Substitutions in a minibinder against a Bacillaceae acyl carrier protein

The starting design is a 94-residue minibinder that rests two helices against an acyl carrier protein from Bacillaceae. All structures and binding effects here are model predictions, and experiments might show something different.

Target sequence: MEKQEMLKVIQSSITSFTSLKAEKINFNSDMSGDLALDSTDRVELVLDLEEKFKISIPQDDYSWCKTIDDVITLIGKIQNSQEVSQ

Starting design: SNLSPEERNRLWREEVNNEMRKFRAHLEQMKADGSVTPARILHVVQAYLKAFQDELAEIKRKGYADDVVKLMEGYIEQVKAVVEEWKGKAAAAQ

The two are predicted to dock like this:
Amino acid sequence: MEKQEMLKVIQSSITSFTSLKAEKINFNSDMSGDLALDSTDRVELVLDLEEKFKISIPQDDYSWCKTIDDVITLIGKIQNSQEVSQ
Amino acid sequence: SNLSPEERNRLWREEVNNEMRKFRAHLEQMKADGSVTPARILHVVQAYLKAFQDELAEIKRKGYADDVVKLMEGYIEQVKAVVEEWKGKAAAAQ
């Protein structure tokens, strides 16, 4: 899946449970600093992304993500692992 | 910074209390939803536990007052108890 498509999915997720507008959510947006997502918001996001992308996101890996691009990169890595894994 | 240490600690106490309230609300919503499995509830509660443990580590690193640390430690013990409860319920549902 292309990064721009993943960004749109993430924008839809964040705007569904916060008051943020999609135009404020970009690749280089820091989830805590720029978007002001607290710990519970970050959990809500990752759980929704697991449902939407039909993947399991390891919480230890997710905890290292700072920007939206970090999350997109992690999702892409997991999807590629599933395609190769037999 | 513009905030006194006392004001920063008060704001952090409010933040921690708000996060626990959000967790409890999410848990009650899932329990009321007949389509959410015990295994999914366990997964969700475990995600909150990890997030709160990471936040506690950050609070300690930043050197906030002991009352904020103790408050968060107390909440984490409550979430751990919820994890154990739902481990039992998820196992029984298999």

On binder helix 1, K22 forms salt bridges with target D38 and D41 and hydrogen-bonds to target T40. Binder E19 lies against target D38 and T40 and hydrogen-bonds to the backbone of S39. Like binder E15, it places a negative charge near the acidic D38.

On binder helix 2, R40 pairs with target E50 and E51 and bonds to the backbone of L47, while H43 and E55 hydrogen-bond to target E50 and S39, respectively. Binder V44 meets target L47, A47 meets target Q59, Y48 covers target T40 and V43, and F52 touches target T40. Binder K50 runs along target Q59 and D60, forming a salt bridge with the latter.

Each design is compared with the parent sequence, the best so far, and a substitution is carried forward only where stated.

1. H26R, in binder helix 1, is predicted to be beneficial. The histidine only grazes target E44 and L47, whereas arginine lies against E44 and forms a salt bridge, probably helped by its length and positive charge. Binder Y48 gains a hydrogen bond to E44, although A47 loses its packing with target Q59. H26R joins the parent sequence.

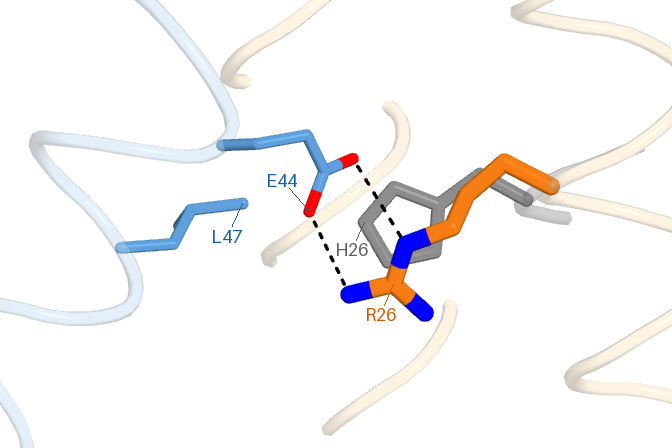
H26R beside target E44 and L47, with the old side chain gray, the new one orange and target residues blue. Dashes in these pictures mark polar contacts in a single prediction; a bond that most other predictions lack is treated as absent in the text.

2. With E19M in helix 1, predicted binding is weaker. Methionine removes the like charge near target D38 and still touches T40, but gives up the D38 contact and the hydrogen bond to the S39 backbone. Binder F52 also parts from T40. These losses appear to outweigh any relief from repulsion.

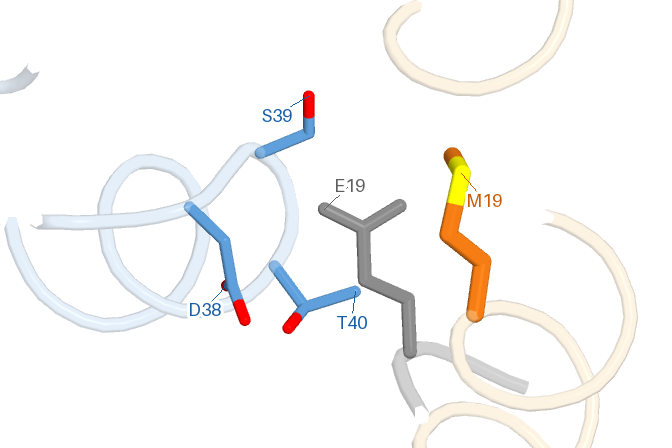
E19M with target D38, S39 and T40.

3. Y48N, in helix 2, is predicted to be highly damaging. Tyrosine spans target T40, V43 and E44 and hydrogen-bonds to E44, while asparagine reaches only V43. Binder R26 and F52 lose packing too, despite a new backbone hydrogen bond between E19 and target T40. The large ring may support the contacts around it.

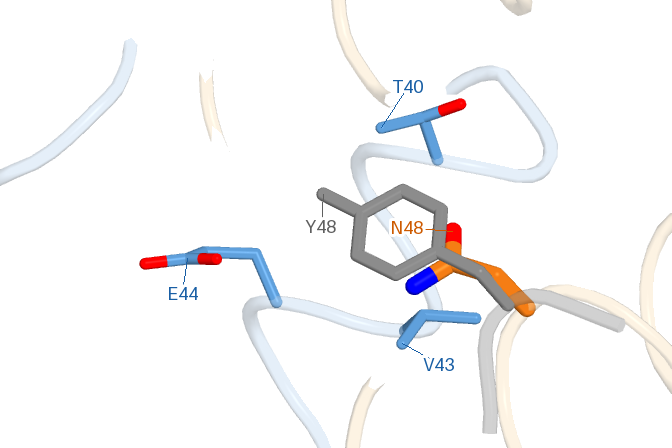
Y48N with target T40, V43 and E44.

4. R26K, in helix 1, is expected to reduce affinity. Lysine retains both the packing and the salt bridge with target E44, so the contacts do not explain the difference. Arginine's broad guanidinium group may simply fit the carboxylate better.

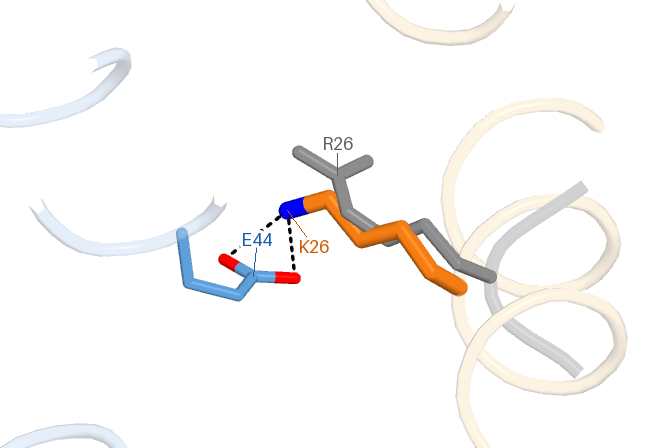
R26K beside target E44.

5. A32K, in helix 1, is predicted to be neutral. Neither residue makes lasting contact with the target, which probably explains why the added charge matters little. The parent sequence keeps alanine.

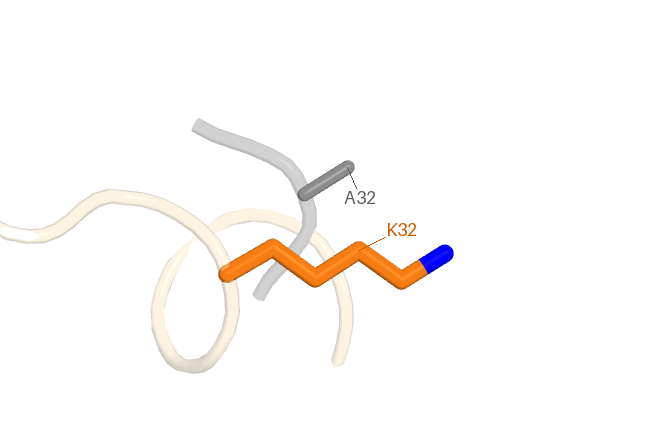
A32K, with no target residue near enough to draw.

6. Predicted binding is weaker with R26Y in helix 1. Tyrosine settles against target L47 instead of pairing with E44, and binder Y48 loses its hydrogen bond to E44. A nonpolar contact seems a poor exchange for this polar network.

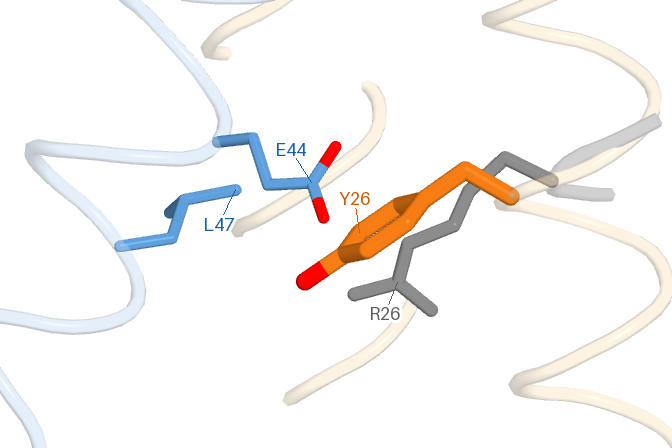
R26Y with target E44 and L47.

7. F52M, in helix 2, is predicted to be deleterious. Phenylalanine rests on target T40, but methionine finds no stable contact, and binder E19 loses its bond to the backbone of target S39. A rigid ring may fill this space better than a flexible chain.

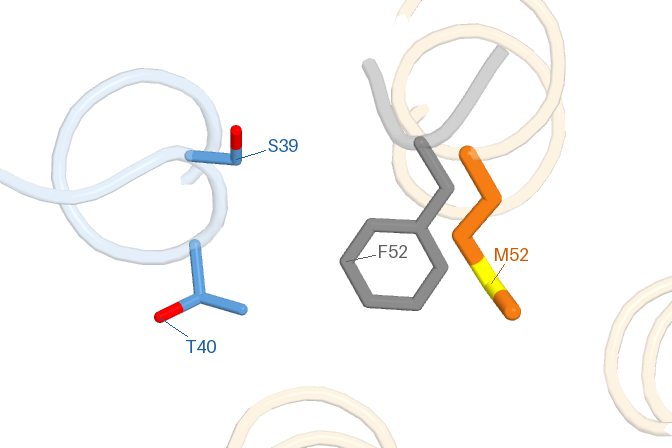
F52M with target S39 and T40.

8. R26N, in helix 1, is expected to reduce affinity sharply. Short and uncharged, asparagine loses the packing and salt bridge with target E44, and the hydrogen bond from binder Y48 to E44 goes too. Binder R40 regains a bond to the backbone of target L47, apparently too little to compensate.

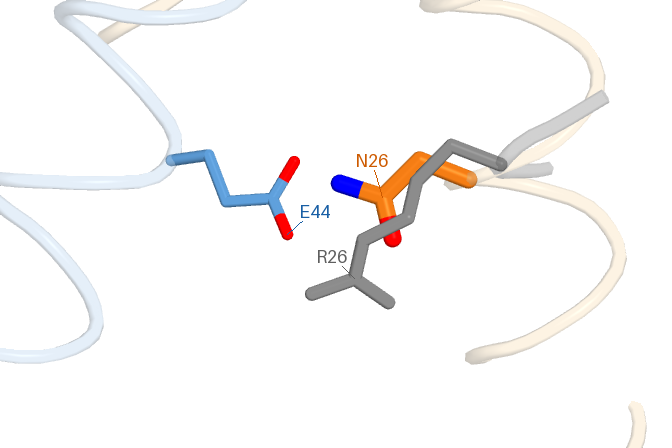
R26N beside target E44.

9. R40Q, in helix 2, is predicted to be advantageous. Arginine forms a salt bridge with target E51 in the parent sequence, while glutamine has no lasting target contact. The contacts leave the gain unexplained, a reminder that a salt bridge need not be a net benefit. R40Q is carried forward.

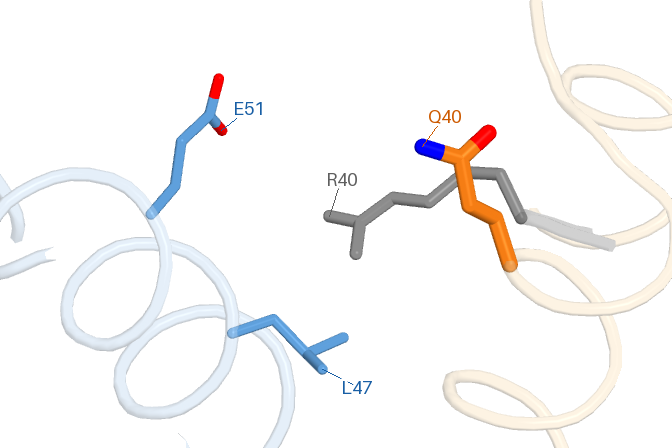
R40Q with target L47 and E51.

10. With A47V in helix 2, predicted binding is stronger. Alanine only brushes target V43, L47 and Q59, whereas valine fits against all three, its extra methyl groups plausibly filling a largely nonpolar gap. Binder D54 gains a hydrogen bond to target S63, while K22 loses its hydrogen bond to target T40 and its salt bridge with D41. A47V enters the parent sequence.

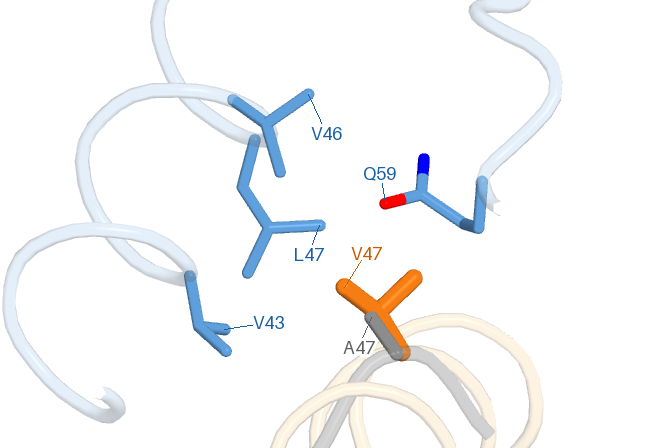
A47V with target V43, V46, L47 and Q59.

11. A51Q, in helix 2, is predicted to be tolerated, with little change either way. Alanine hardly reaches target S39 and V43, while glutamine contacts target R42, V43 and Y62 and hydrogen-bonds to R42. The cost of immobilizing and dehydrating a polar chain may cancel these gains. Alanine stays.

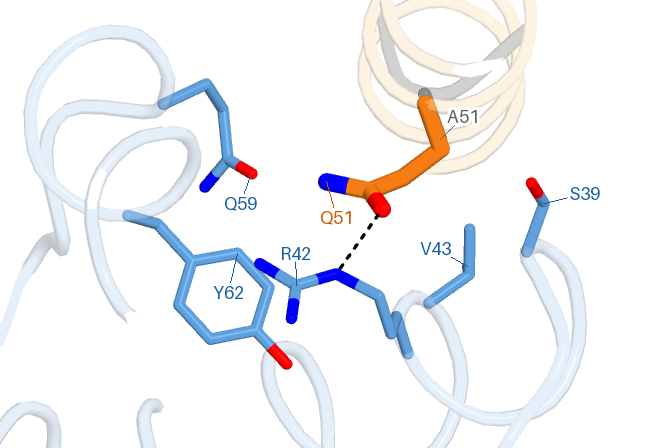
A51Q with target S39, R42, V43, Q59 and Y62.

12. F52K, in helix 2, is predicted to be strongly deleterious. The ring's packing against target S39 and T40 gives way to a hydrogen bond to S39. Binder E19 also gains a bond to S39 but leaves T40, while binder K50 and D54 lose their contacts with target Q59 and S63, respectively. Polar bonds seem unable to replace the ring.

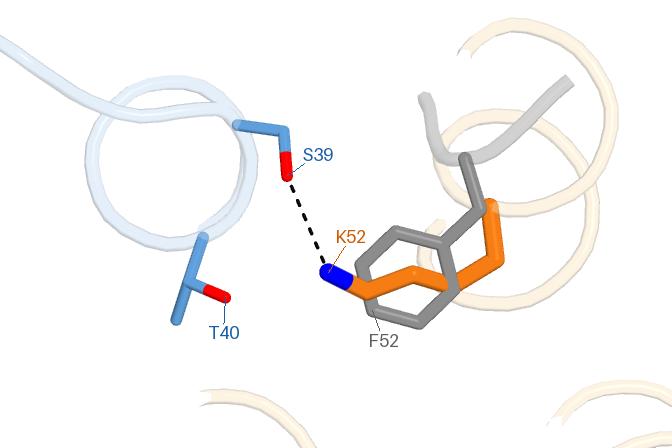
F52K with target S39 and T40.

13. Predicted binding is far weaker with Y48R in helix 2. Tyrosine covers target T40 and V43 and hydrogen-bonds to E44. Arginine could in principle pair with E44, but this design cannot be placed reliably on the target, so its contacts are unknown.

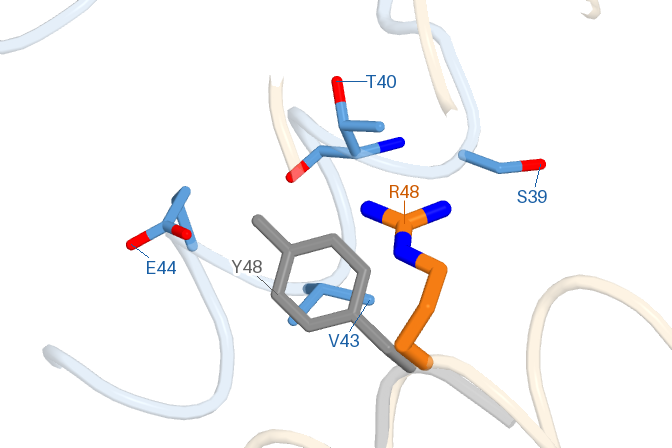
Y48R laid onto the parent's pose, with target S39, T40, V43 and E44.

14. E19M, in helix 1 of the updated parent sequence, is expected to reduce affinity. Methionine again keeps only target T40, losing D38 and the backbone bond to S39. Binder F52 separates from S39 and T40, and K50 from target Q59. The repeated result suggests that glutamate helps seat this region.

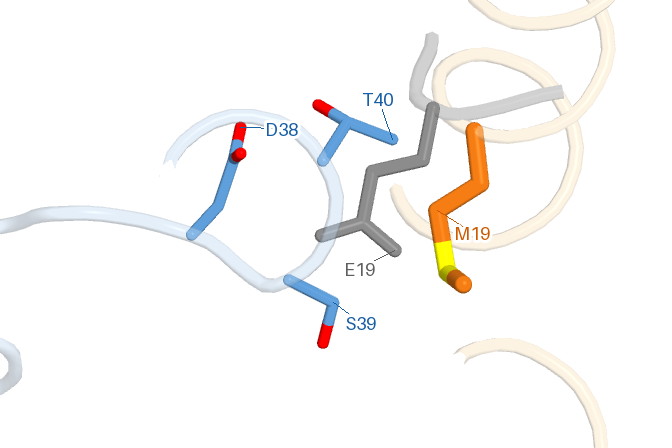
E19M with target D38, S39 and T40.

15. K50T, in helix 2, is predicted to be damaging. Threonine still touches target Q59 but loses the packing and salt bridge with D60. Engaging that aspartate probably takes a long, positively charged side chain.

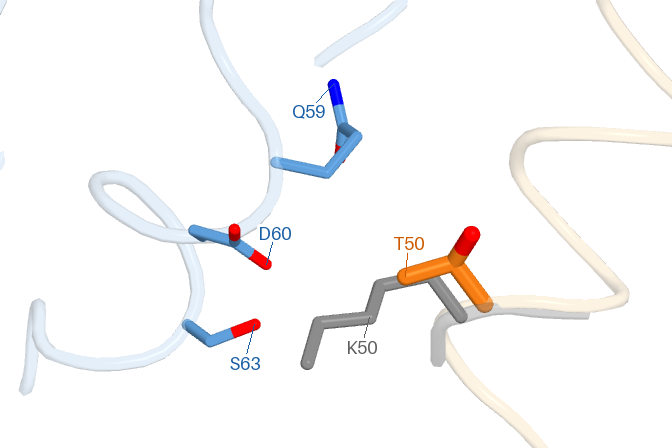
K50T with target Q59, D60 and S63.

16. Y48I, in helix 2, is expected to reduce affinity greatly. Isoleucine keeps target V43 but loses T40 and the hydrogen bond to E44. Binder E19 also loses its hold on target D38, S39 and T40. Hydrophobicity alone appears insufficient without tyrosine's reach and hydroxyl.

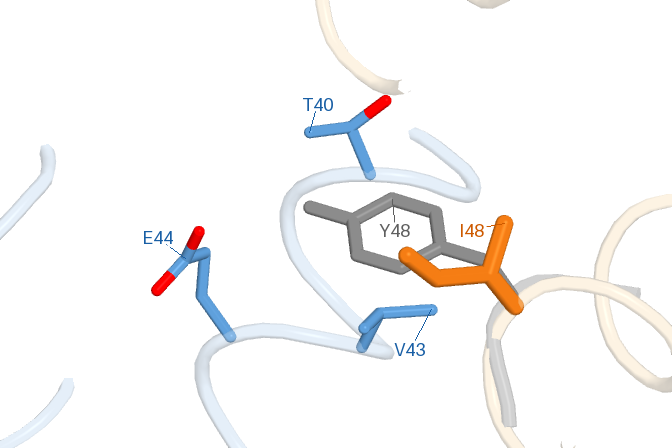
Y48I with target T40, V43 and E44.

17. With E55I in helix 2, predicted binding is much weaker. Isoleucine touches target S39 but cannot reproduce glutamate's hydrogen bond to it. Binder F52 comes away from target S39 and T40, and binder E19 trades packing against T40 for hydrogen bonds. The original bond may help keep these neighbors aligned.

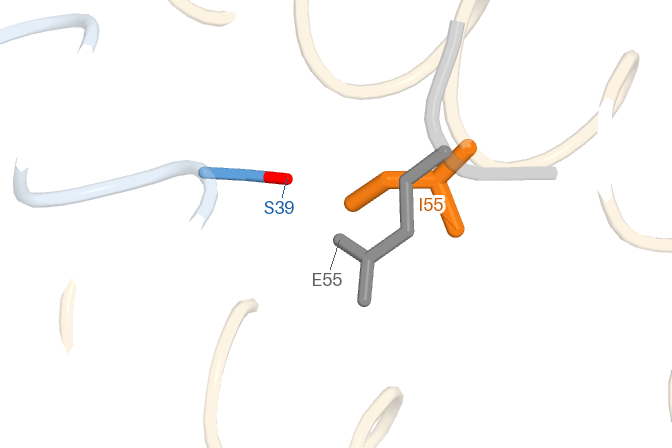
E55I beside target S39.

18. D54S, in helix 2, is predicted to be deleterious. Aspartate hydrogen-bonds to target S63, whereas serine makes only glancing contact, probably because it is too short to keep the bond.

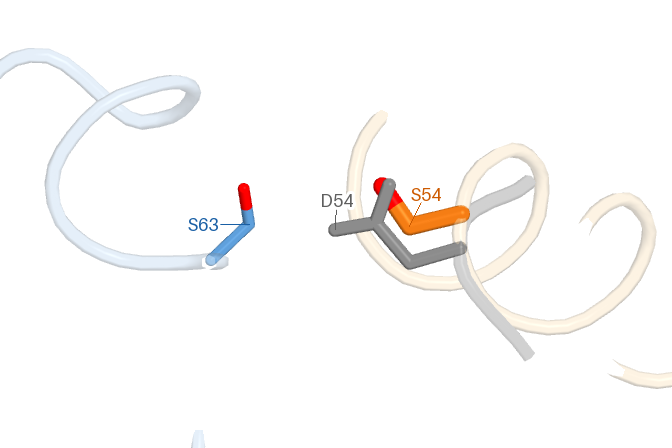
D54S beside target S63.

19. R26P, in helix 1, is expected to reduce affinity. Proline makes no lasting target contact and may strain the helix. Target E44 loses both the salt bridge and its hydrogen bond with binder Y48, although binder K22 recovers its bonds to target T40 and D41. The contacts do not clearly explain why asparagine costs more here.

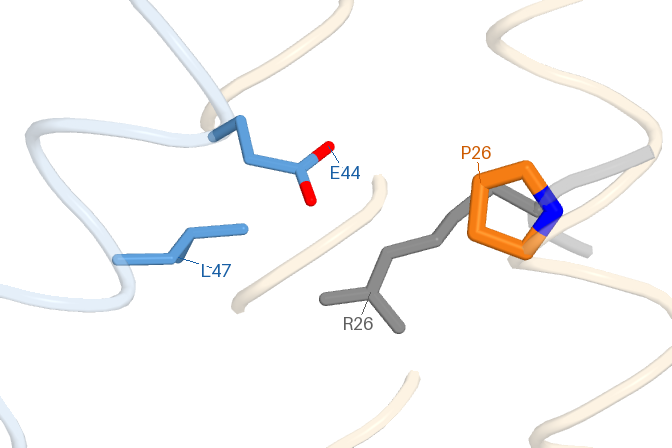
R26P with target E44 and L47.

The best design carries H26R, R40Q and A47V. Its predicted binding is far stronger than that of the starting design, and its interface is modelled with confidence.

Final design: SNLSPEERNRLWREEVNNEMRKFRARLEQMKADGSVTPAQILHVVQVYLKAFQDELAEIKRKGYADDVVKLMEGYIEQVKAVVEEWKGKAAAAQ

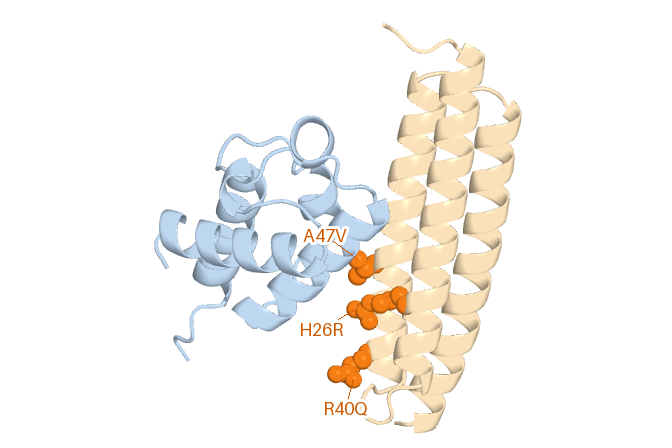
The final complex, with the target pale blue, the binder pale orange and side chains that differ from the start as orange spheres.

Against this target, the predictions favor a closely packed center: binder V47 against target V43, L47 and Q59, a tyrosine at 48 covering target T40 and V43 while bonding to E44, and a phenylalanine at 52 over target S39 and T40. Around it, they favor long basic side chains, with arginine at binder position 26 for target E44 and lysine at 50 for target D60. They also favor keeping the hydrogen bonds from binder E19 and E55 to target S39, and from D54 to target S63.

Glutamine is preferred to arginine at binder position 40, while the substitutions tried at 32 and 51 make little difference. The largest predicted penalties, and so the changes to avoid most, come from replacing binder Y48 or placing asparagine at 26, lysine at 52 or isoleucine at 55.